# Editing a nanobody against a human Arf-GAP domain

The target was the Arf-GAP domain of human Arf-GAP with coiled-coil, ANK repeat and PH domain-containing protein 2.

Target sequence: ESALQRVQCIPGNASCCDCGLADPRWASINLGITLCIECSGIHRSLGVHFSKVRSLTLDTWEPELLKLMCELGNDVINRVYEANVEKMGIKKPQPGQRQEKEAYIRAKYVERKFVDKYSISL

Starting nanobody, numbered sequentially along the chain: EVQLLESGGGEVQPGGSLRLSCAASGFTMEYQIMSWYRQAPGKQREWVSTIILFYIILYAESVKGRFTISRDNAKNTLYLQMSSLRAEDTAVYYCAKTDSPKFNLERPEADYWGQGTLVTVKP

Here is the predicted structure of the unmutated complex.
């Protein structure tokens, strides 16, 4: 069973974490999310400290990493990184809106503007 | 065999700082869910902080803004930097590892534990 098949079947992972484009074939292995090709390119521009991009179709995957990717996923991660998006009235970018996507992704992961600062509710 | 060894505990005055370390062996820490827990005398063990990968960092409300979890994958070591310490932070602090299939962000749990290191914040 391919890495793509295993990871995409996780709830939320069939659509890009940041813009919603279907059939994402890229991932950020230090964020645990799936990404479309355009958002993956934006993530690469952030630098490996913020996001380490890998192909679900072309790269080799360590078994422990695949297991963790299948336990996390876009829905889980967005409860952290998009916790305050709706409350703040922020509009999530759509596929094809490159400039909006770049600004959103930097705000989300570099500036961490939408995070419910440092915690999950217990 | 999974082993976790905590160090860095000791006595400190209120408002002071300590840095705890947890050396791991028997596994590579990089792709693991790692946590700190603590247990005060006569109390239940409570969750303190969790790190998943490099950027998914979670804290209990009682320590948020005062404690910082981190890890150094090259040294296979987990850290807890504690500052602005209070008497209620007095506890044995445990390093912990969670197997991925059982992880729950809303109720973090652990499958492997270290022996603990005592932190005492003096009155």
């Amino acid at each position: 069973e391919s890495a793509l098949q295993r990871v995409q079947c996780i709830p939320g992972n069939a659509s890009c974490c940041d813009c919603g484009l279907a059939d994402p074939r890229w991932a950020s292995i230090n964020l645990g999310i799936t990404l479309c090709i355009e958002c993956s390119g934006i993530h690469r521009s952030l630098g490996v400290h913020f996001s380490k991009v890998r192909s679900l179709t072309l790269d080799t995957w360590e078994p422990e990493l695949l297991k963790l990717m299948c336990e996390l996923g876009n829905d889980v991660i967005n409860r952290v990184y998009e916790a305050n998006v709706e409350k703040m009235g922020i509009k999530k970018p759509q596929p094809g809106q490159r400039q909006e996507k770049e600004a959103y992704i930097r705000a989300k992961y570099v500036e961490r503007k939408f995070v419910d600062k440092y915690s999950i509710s217990l | 065999e999974v082993q976790l060894l905590e160090s860095g505990g000791g006595e400190v005055q209120p408002g002071g700082s300590l840095r705890l370390s947890c050396a791991a062996s028997g596994f590579t820490m990089e792709y693991q869910i790692m946590s700190w827990y603590r247990q005060a005398p006569g109390k239940q063990r409570e969750w303190v902080s969790t790190i998943i990968l490099f950027y998914i960092i979670l804290y209990a409300e009682s320590v948020k803004g005062r404690f910082t979890i981190s890890r150094d994958n090259a040294k296979n070591t987990l850290y807890l930097q504690m500052s602005s310490l209070r008497a209620e932070d007095t506890a044995v602090y445990y390093c912990a590892k969670t197997d991925s299939p059982k992880f729950n962000l809303e109720r973090p749990e652990a499958d492997y534990w270290g022996q603990g290191t005592l932190v005492t914040v003096k009155p």

All structures and changes in binding described here were computed by a model assessing predicted interfaces, rather than measured.

## Trial 1: Q32R and I56L

The starting binder could not be placed reliably on the target, so Q32 in CDR1 and I56 in CDR2 had no assignable partners. The calculation was essentially indifferent to Q32R with I56L. Adding a charge and reshaping a hydrophobic side chain left the placement uncertain, and the starting design remained the running best.

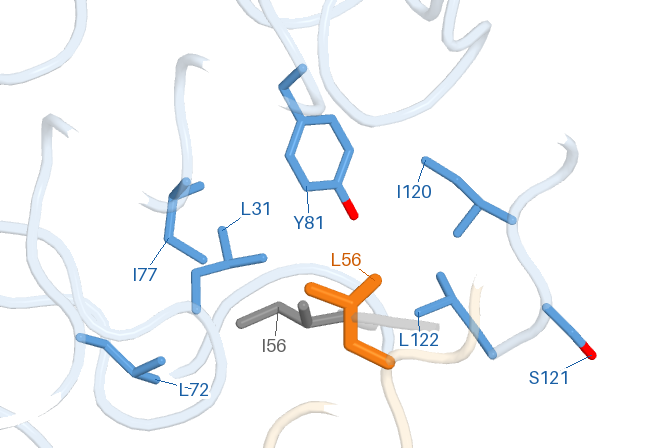
Binder edit I56L near target L31, I77 and Y81, with the old side chain gray, the new one orange and target residues blue. These views use one predicted model apiece and draw its polar contacts as dashes; the text goes by what most predictions agree on, which may be fewer bonds.

## Trial 2: F54D and Y55A

F54D and Y55A replaced neighboring CDR2 aromatics, whose contacts were likewise undefined. The pair was strongly favored by the calculation and became the running best.

Binder D54 lay against target N30 and hydrogen-bonded to it, including backbone to backbone. Binder A55 also paired with that backbone, touched target L31 and made a backbone hydrogen bond to target Y81. Smaller side chains plausibly let the loop approach closely, though neither edit was tested alone.

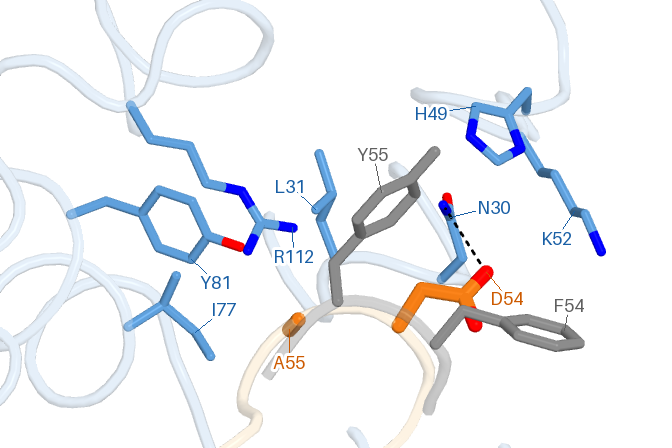
Binder edits F54D and Y55A with target N30, L31, K52 and Y81.

## Trial 3: L53W, D99E and P101N

L53W enlarged a CDR2 residue resting on target N30 and L68. In CDR3, D99E changed a residue whose backbone bonded to target K67, and P101N one that touched target E71. The calculation strongly disfavored the set, and it was dropped. No reliable placement remained. Tryptophan may have crowded the interface, or losing proline may have loosened CDR3.

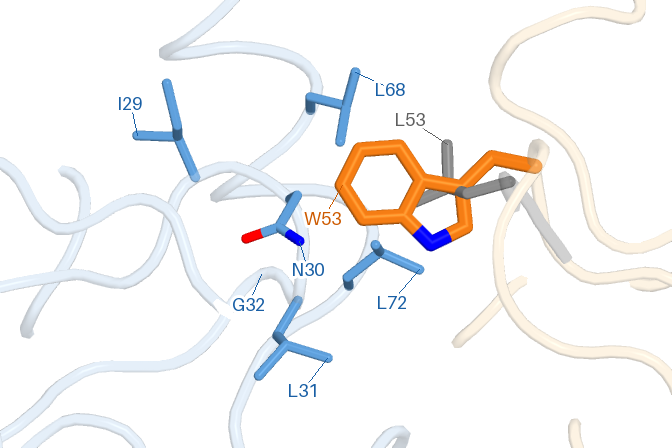
Binder edit L53W near target N30, L31 and L68, with the earlier binder superimposed on the new pose.

## Trial 4: F103R and E106D

F103R and E106D altered CDR3, where F103 grazed target R79 and E106 brushed target I120 and S121. This variant was probably disfavored, and the running best stood.

Binder R103 touched target P11 and V76 and gained hydrogen bonds, while binder D106 had no lasting partner. However, the binder shifted, and its D54 left target N30 for a salt bridge with target K52. That loss may have outweighed the gains.

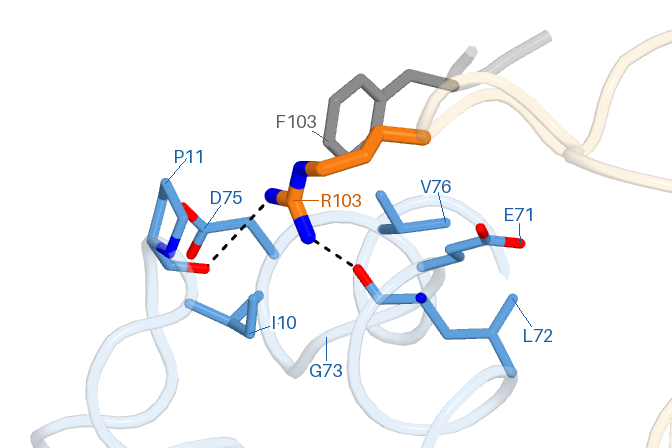
Binder edit F103R among target P11, E71, L72 and V76.

## Trial 5: I57L, D99R and F103R

Before I57L, D99R and F103R, binder I57 in CDR2 had no persistent contact, D99 bonded to target K67, and F103 skimmed target R79. The calculation disfavored the combination, which was discarded.

In a shifted pose, binder L57 paired with the backbone of target I120, but neither arginine engaged steadily. Binder D54 lost its backbone pairing with target N30, a possible cause of the decline.

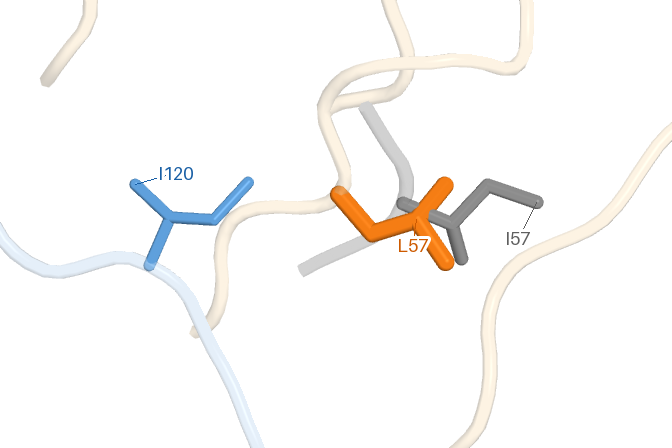
Binder edit I57L beside target I120.

## Trial 6: T28K, Y31M and D54S

In CDR1, T28 hydrogen-bonded to target E64, while Y31 bonded to target E62 and lay across E62, E64 and L65. T28K and Y31M replaced them, and D54S changed the partner of target N30. Strongly disfavored by the calculation, the variant was set aside. Its placement became uncertain, perhaps because polar anchors in CDR1 and CDR2 were disturbed together.

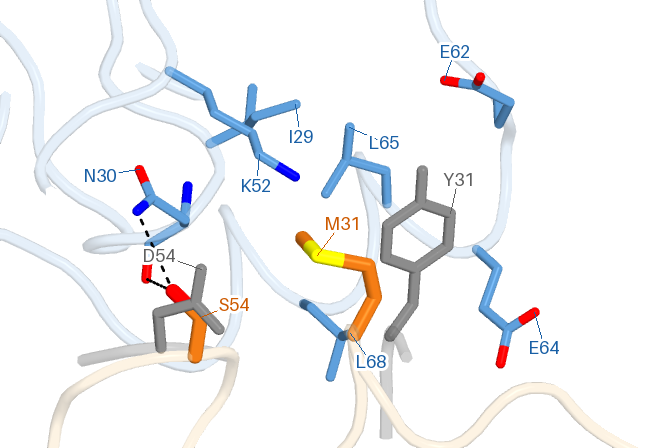
Binder edits Y31M and D54S with target N30, E62, E64 and L65.

## Trial 7: S100L and F103K

S100L removed a CDR3 hydroxyl that bonded to target E71, and F103K replaced the ring near target R79. These edits were disfavored and not kept.

Binder L100 leaned on target K67, and binder K103 only grazed target L122. Hydrogen bonds from binder D54 to target N30 and binder D99 to target K67 also disappeared, suggesting that the new contacts did not repay the polar losses.

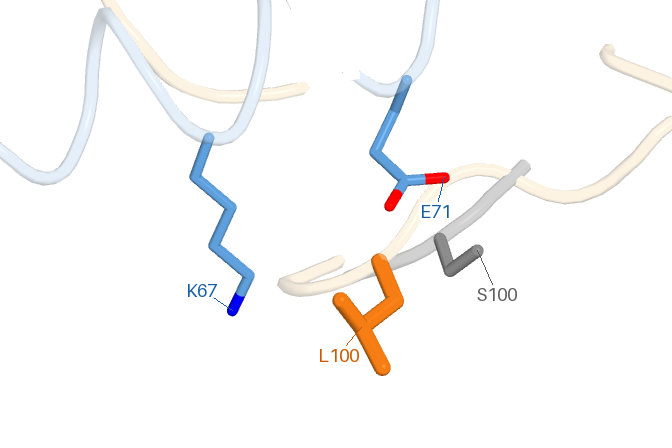
Binder edit S100L near target K67 and E71.

## Trial 8: Y31H and E106F

Y31H shrank the ring spanning target E62, E64 and L65, while E106F replaced the glutamate brushing target I120 and S121. The calculation disfavored the pair, leaving the running best unchanged.

Binder F106 settled against target R79, I120 and L122, but binder H31 retained only target L65. Binder D54 again traded target N30 for K52. The added packing apparently mattered less than these established contacts.

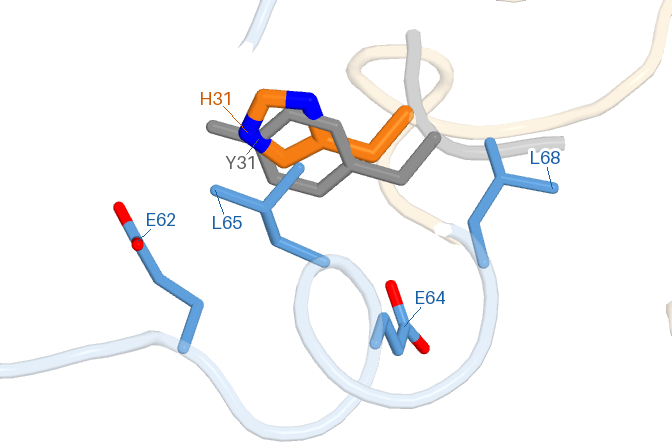
Binder edit Y31H facing target E62, E64 and L65.

## Trial 9: M29V, D99R and F103R

M29V changed a CDR1 residue with no regular partner, while D99R and F103R revisited the positions contacting target K67 and R79. This set was strongly favored by the calculation and became the running best.

Binder R103 lay against target I10, E71 and V76 and hydrogen-bonded to the backbone of target C70 and L72. Arginine plausibly suited this helix end, offering a long stem for packing and donors for carbonyl oxygens. Binder R99 merely brushed target E71, and binder V29 stayed unengaged. Trial 5 had included the same arginines, so their value seemed to depend on the accompanying edit, for reasons the contacts did not reveal.

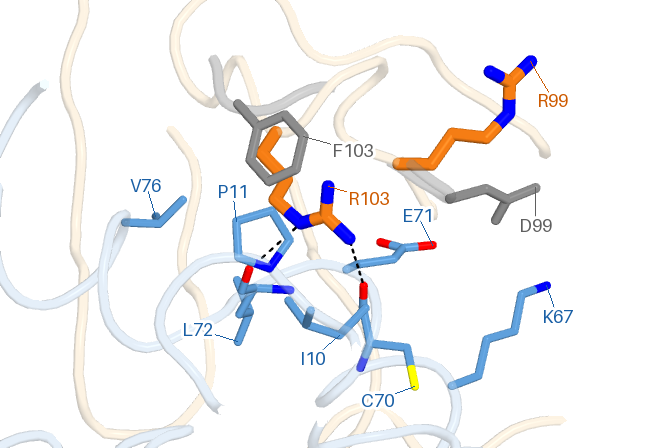
Binder edits F103R and D99R with target I10, K67, C70, E71, L72 and V76.

## Trial 10: Q32N and I57L

Q32N shortened an amide bonded to target E64, and I57L altered a residue now lightly touching target I120 and S121. The calculation showed no clear preference, so neither was retained.

Binder N32 kept the bond, and the backbone of binder L57 bonded to target S119. Binder R103, however, lost contacts with target L72 and V76, so gains and losses may have cancelled.

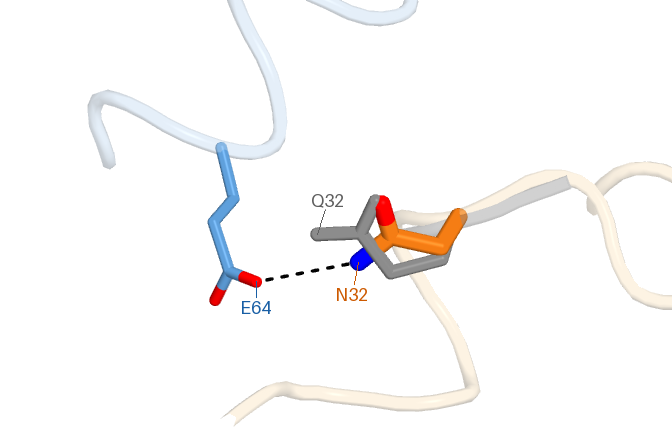
Binder edit Q32N beside target E64.

## Trial 11: I57L and S100L

I57L and S100L changed marginal contacts, those of binder I57 with target I120 and S121 and of binder S100 with target E71. Slightly favored by the calculation, the pair became the running best.

Binder L57 skimmed target S119 and I120, and binder L100 just reached target L72, contacts too faint to explain the gain. Unlike in trial 7, the serine had no hydrogen bond to lose, which may have made it easier to replace.

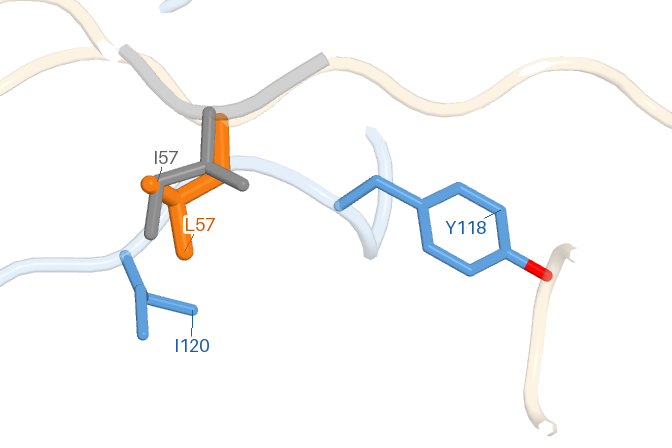
Binder edit I57L near target Y118 and I120.

## Trial 12: L53G and A55G

L53G removed a side chain resting on target N30 and L68, and A55G removed the methyl against target L31. The calculation strongly disfavored these edits, and they were dropped.

Binder G55 kept its backbone bond to target Y81, but packing at the edited positions largely vanished. The pose moved, and binder T28 lost target E64. Glycine probably left CDR2 too flexible and poorly supported.

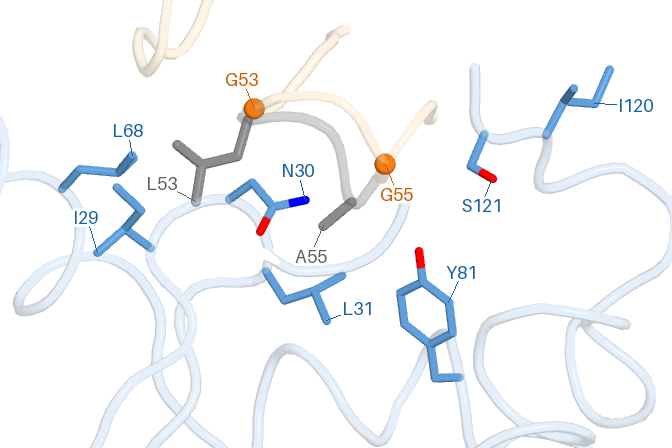
Binder edits L53G and A55G with target N30, L31, L68 and Y81.

## Trial 13: I52F, I56L and Y59L

I52F, I56L and Y59L all fell in CDR2, where I52 contacted target L72, I56 contacted target I77 and V80, and Y59 had no consistent partner. The result was strongly disfavored and not carried forward.

Binder F52 only grazed target L68 and L72, binder L56 lost target I77, and binder L59 met target S119. Binder T28 and Q32 also released target E64. Although the replacements were hydrophobic, their shapes may have unseated the loops.

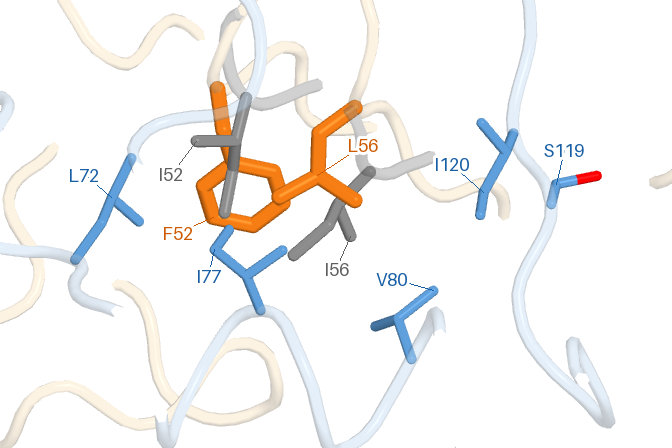
Binder edits I52F and I56L near target L72, I77 and V80.

## Trial 14: A55Y, L58Y and R103H

A55Y restored tyrosine beside target L31 and Y81, L58Y changed an unengaged CDR2 residue, and R103H replaced the arginine lying on target I10, P11, E71 and V76. The calculation disfavored the set, and the running best stood.

Binder Y55 pressed against target L31 and Y81, and binder Y58 brushed target S119, but binder D54 lost target N30. Binder H103 no longer reached target I10, C70 or V76. Extra bulk in CDR2 and shorter reach in CDR3 could each have contributed.

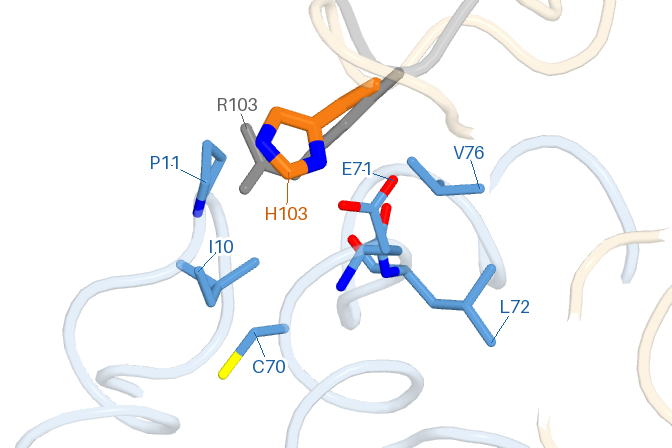
Binder edit R103H among target I10, P11, C70, E71 and V76.

## What the predictions favored

The overall best came from trial 11 and carried M29V, F54D, Y55A, I57L, D99R, S100L and F103R. Its interface was confidently modelled, and its predicted binding was far better than that of the starting design.

Final sequence: EVQLLESGGGEVQPGGSLRLSCAASGFTVEYQIMSWYRQAPGKQREWVSTIILDAILLYAESVKGRFTISRDNAKNTLYLQMSSLRAEDTAVYYCAKTRLPKRNLERPEADYWGQGTLVTVKP

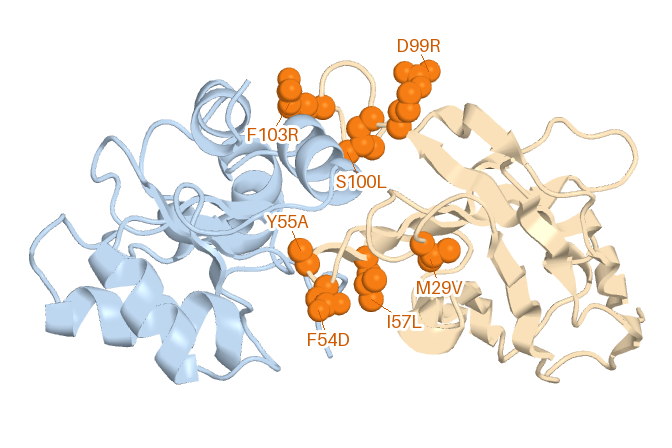
The final complex, with the target pale blue, the binder pale orange and side chains differing from the start as orange spheres.

In CDR2, the predictions favored a compact polar D54 bonded to target N30 and a small A55 against target L31. Around them, the binder's aliphatic I52, L53 and I56 covered target L72, L68, I77 and V80, supported by binder I33 and L105. In CDR1, they favored hydrogen-bond donors at 28 and 32 facing target E64, and tyrosine at 31 across target E62, E64 and L65. In CDR3, they favored arginine at 103 when it could reach the backbone of target C70 and L72 without displacing CDR2.

Because edits came in groups, these individual preferences remained inferences. The changes to avoid appeared to be large aromatics at binder positions 52 to 55, paired glycines at 53 and 55, and loss of the tyrosine at 31. New salt bridges to target K52 arose only in variants that were disfavored, or probably so, and the predictions instead favored preserving the hydrogen bonds to target N30 and E64.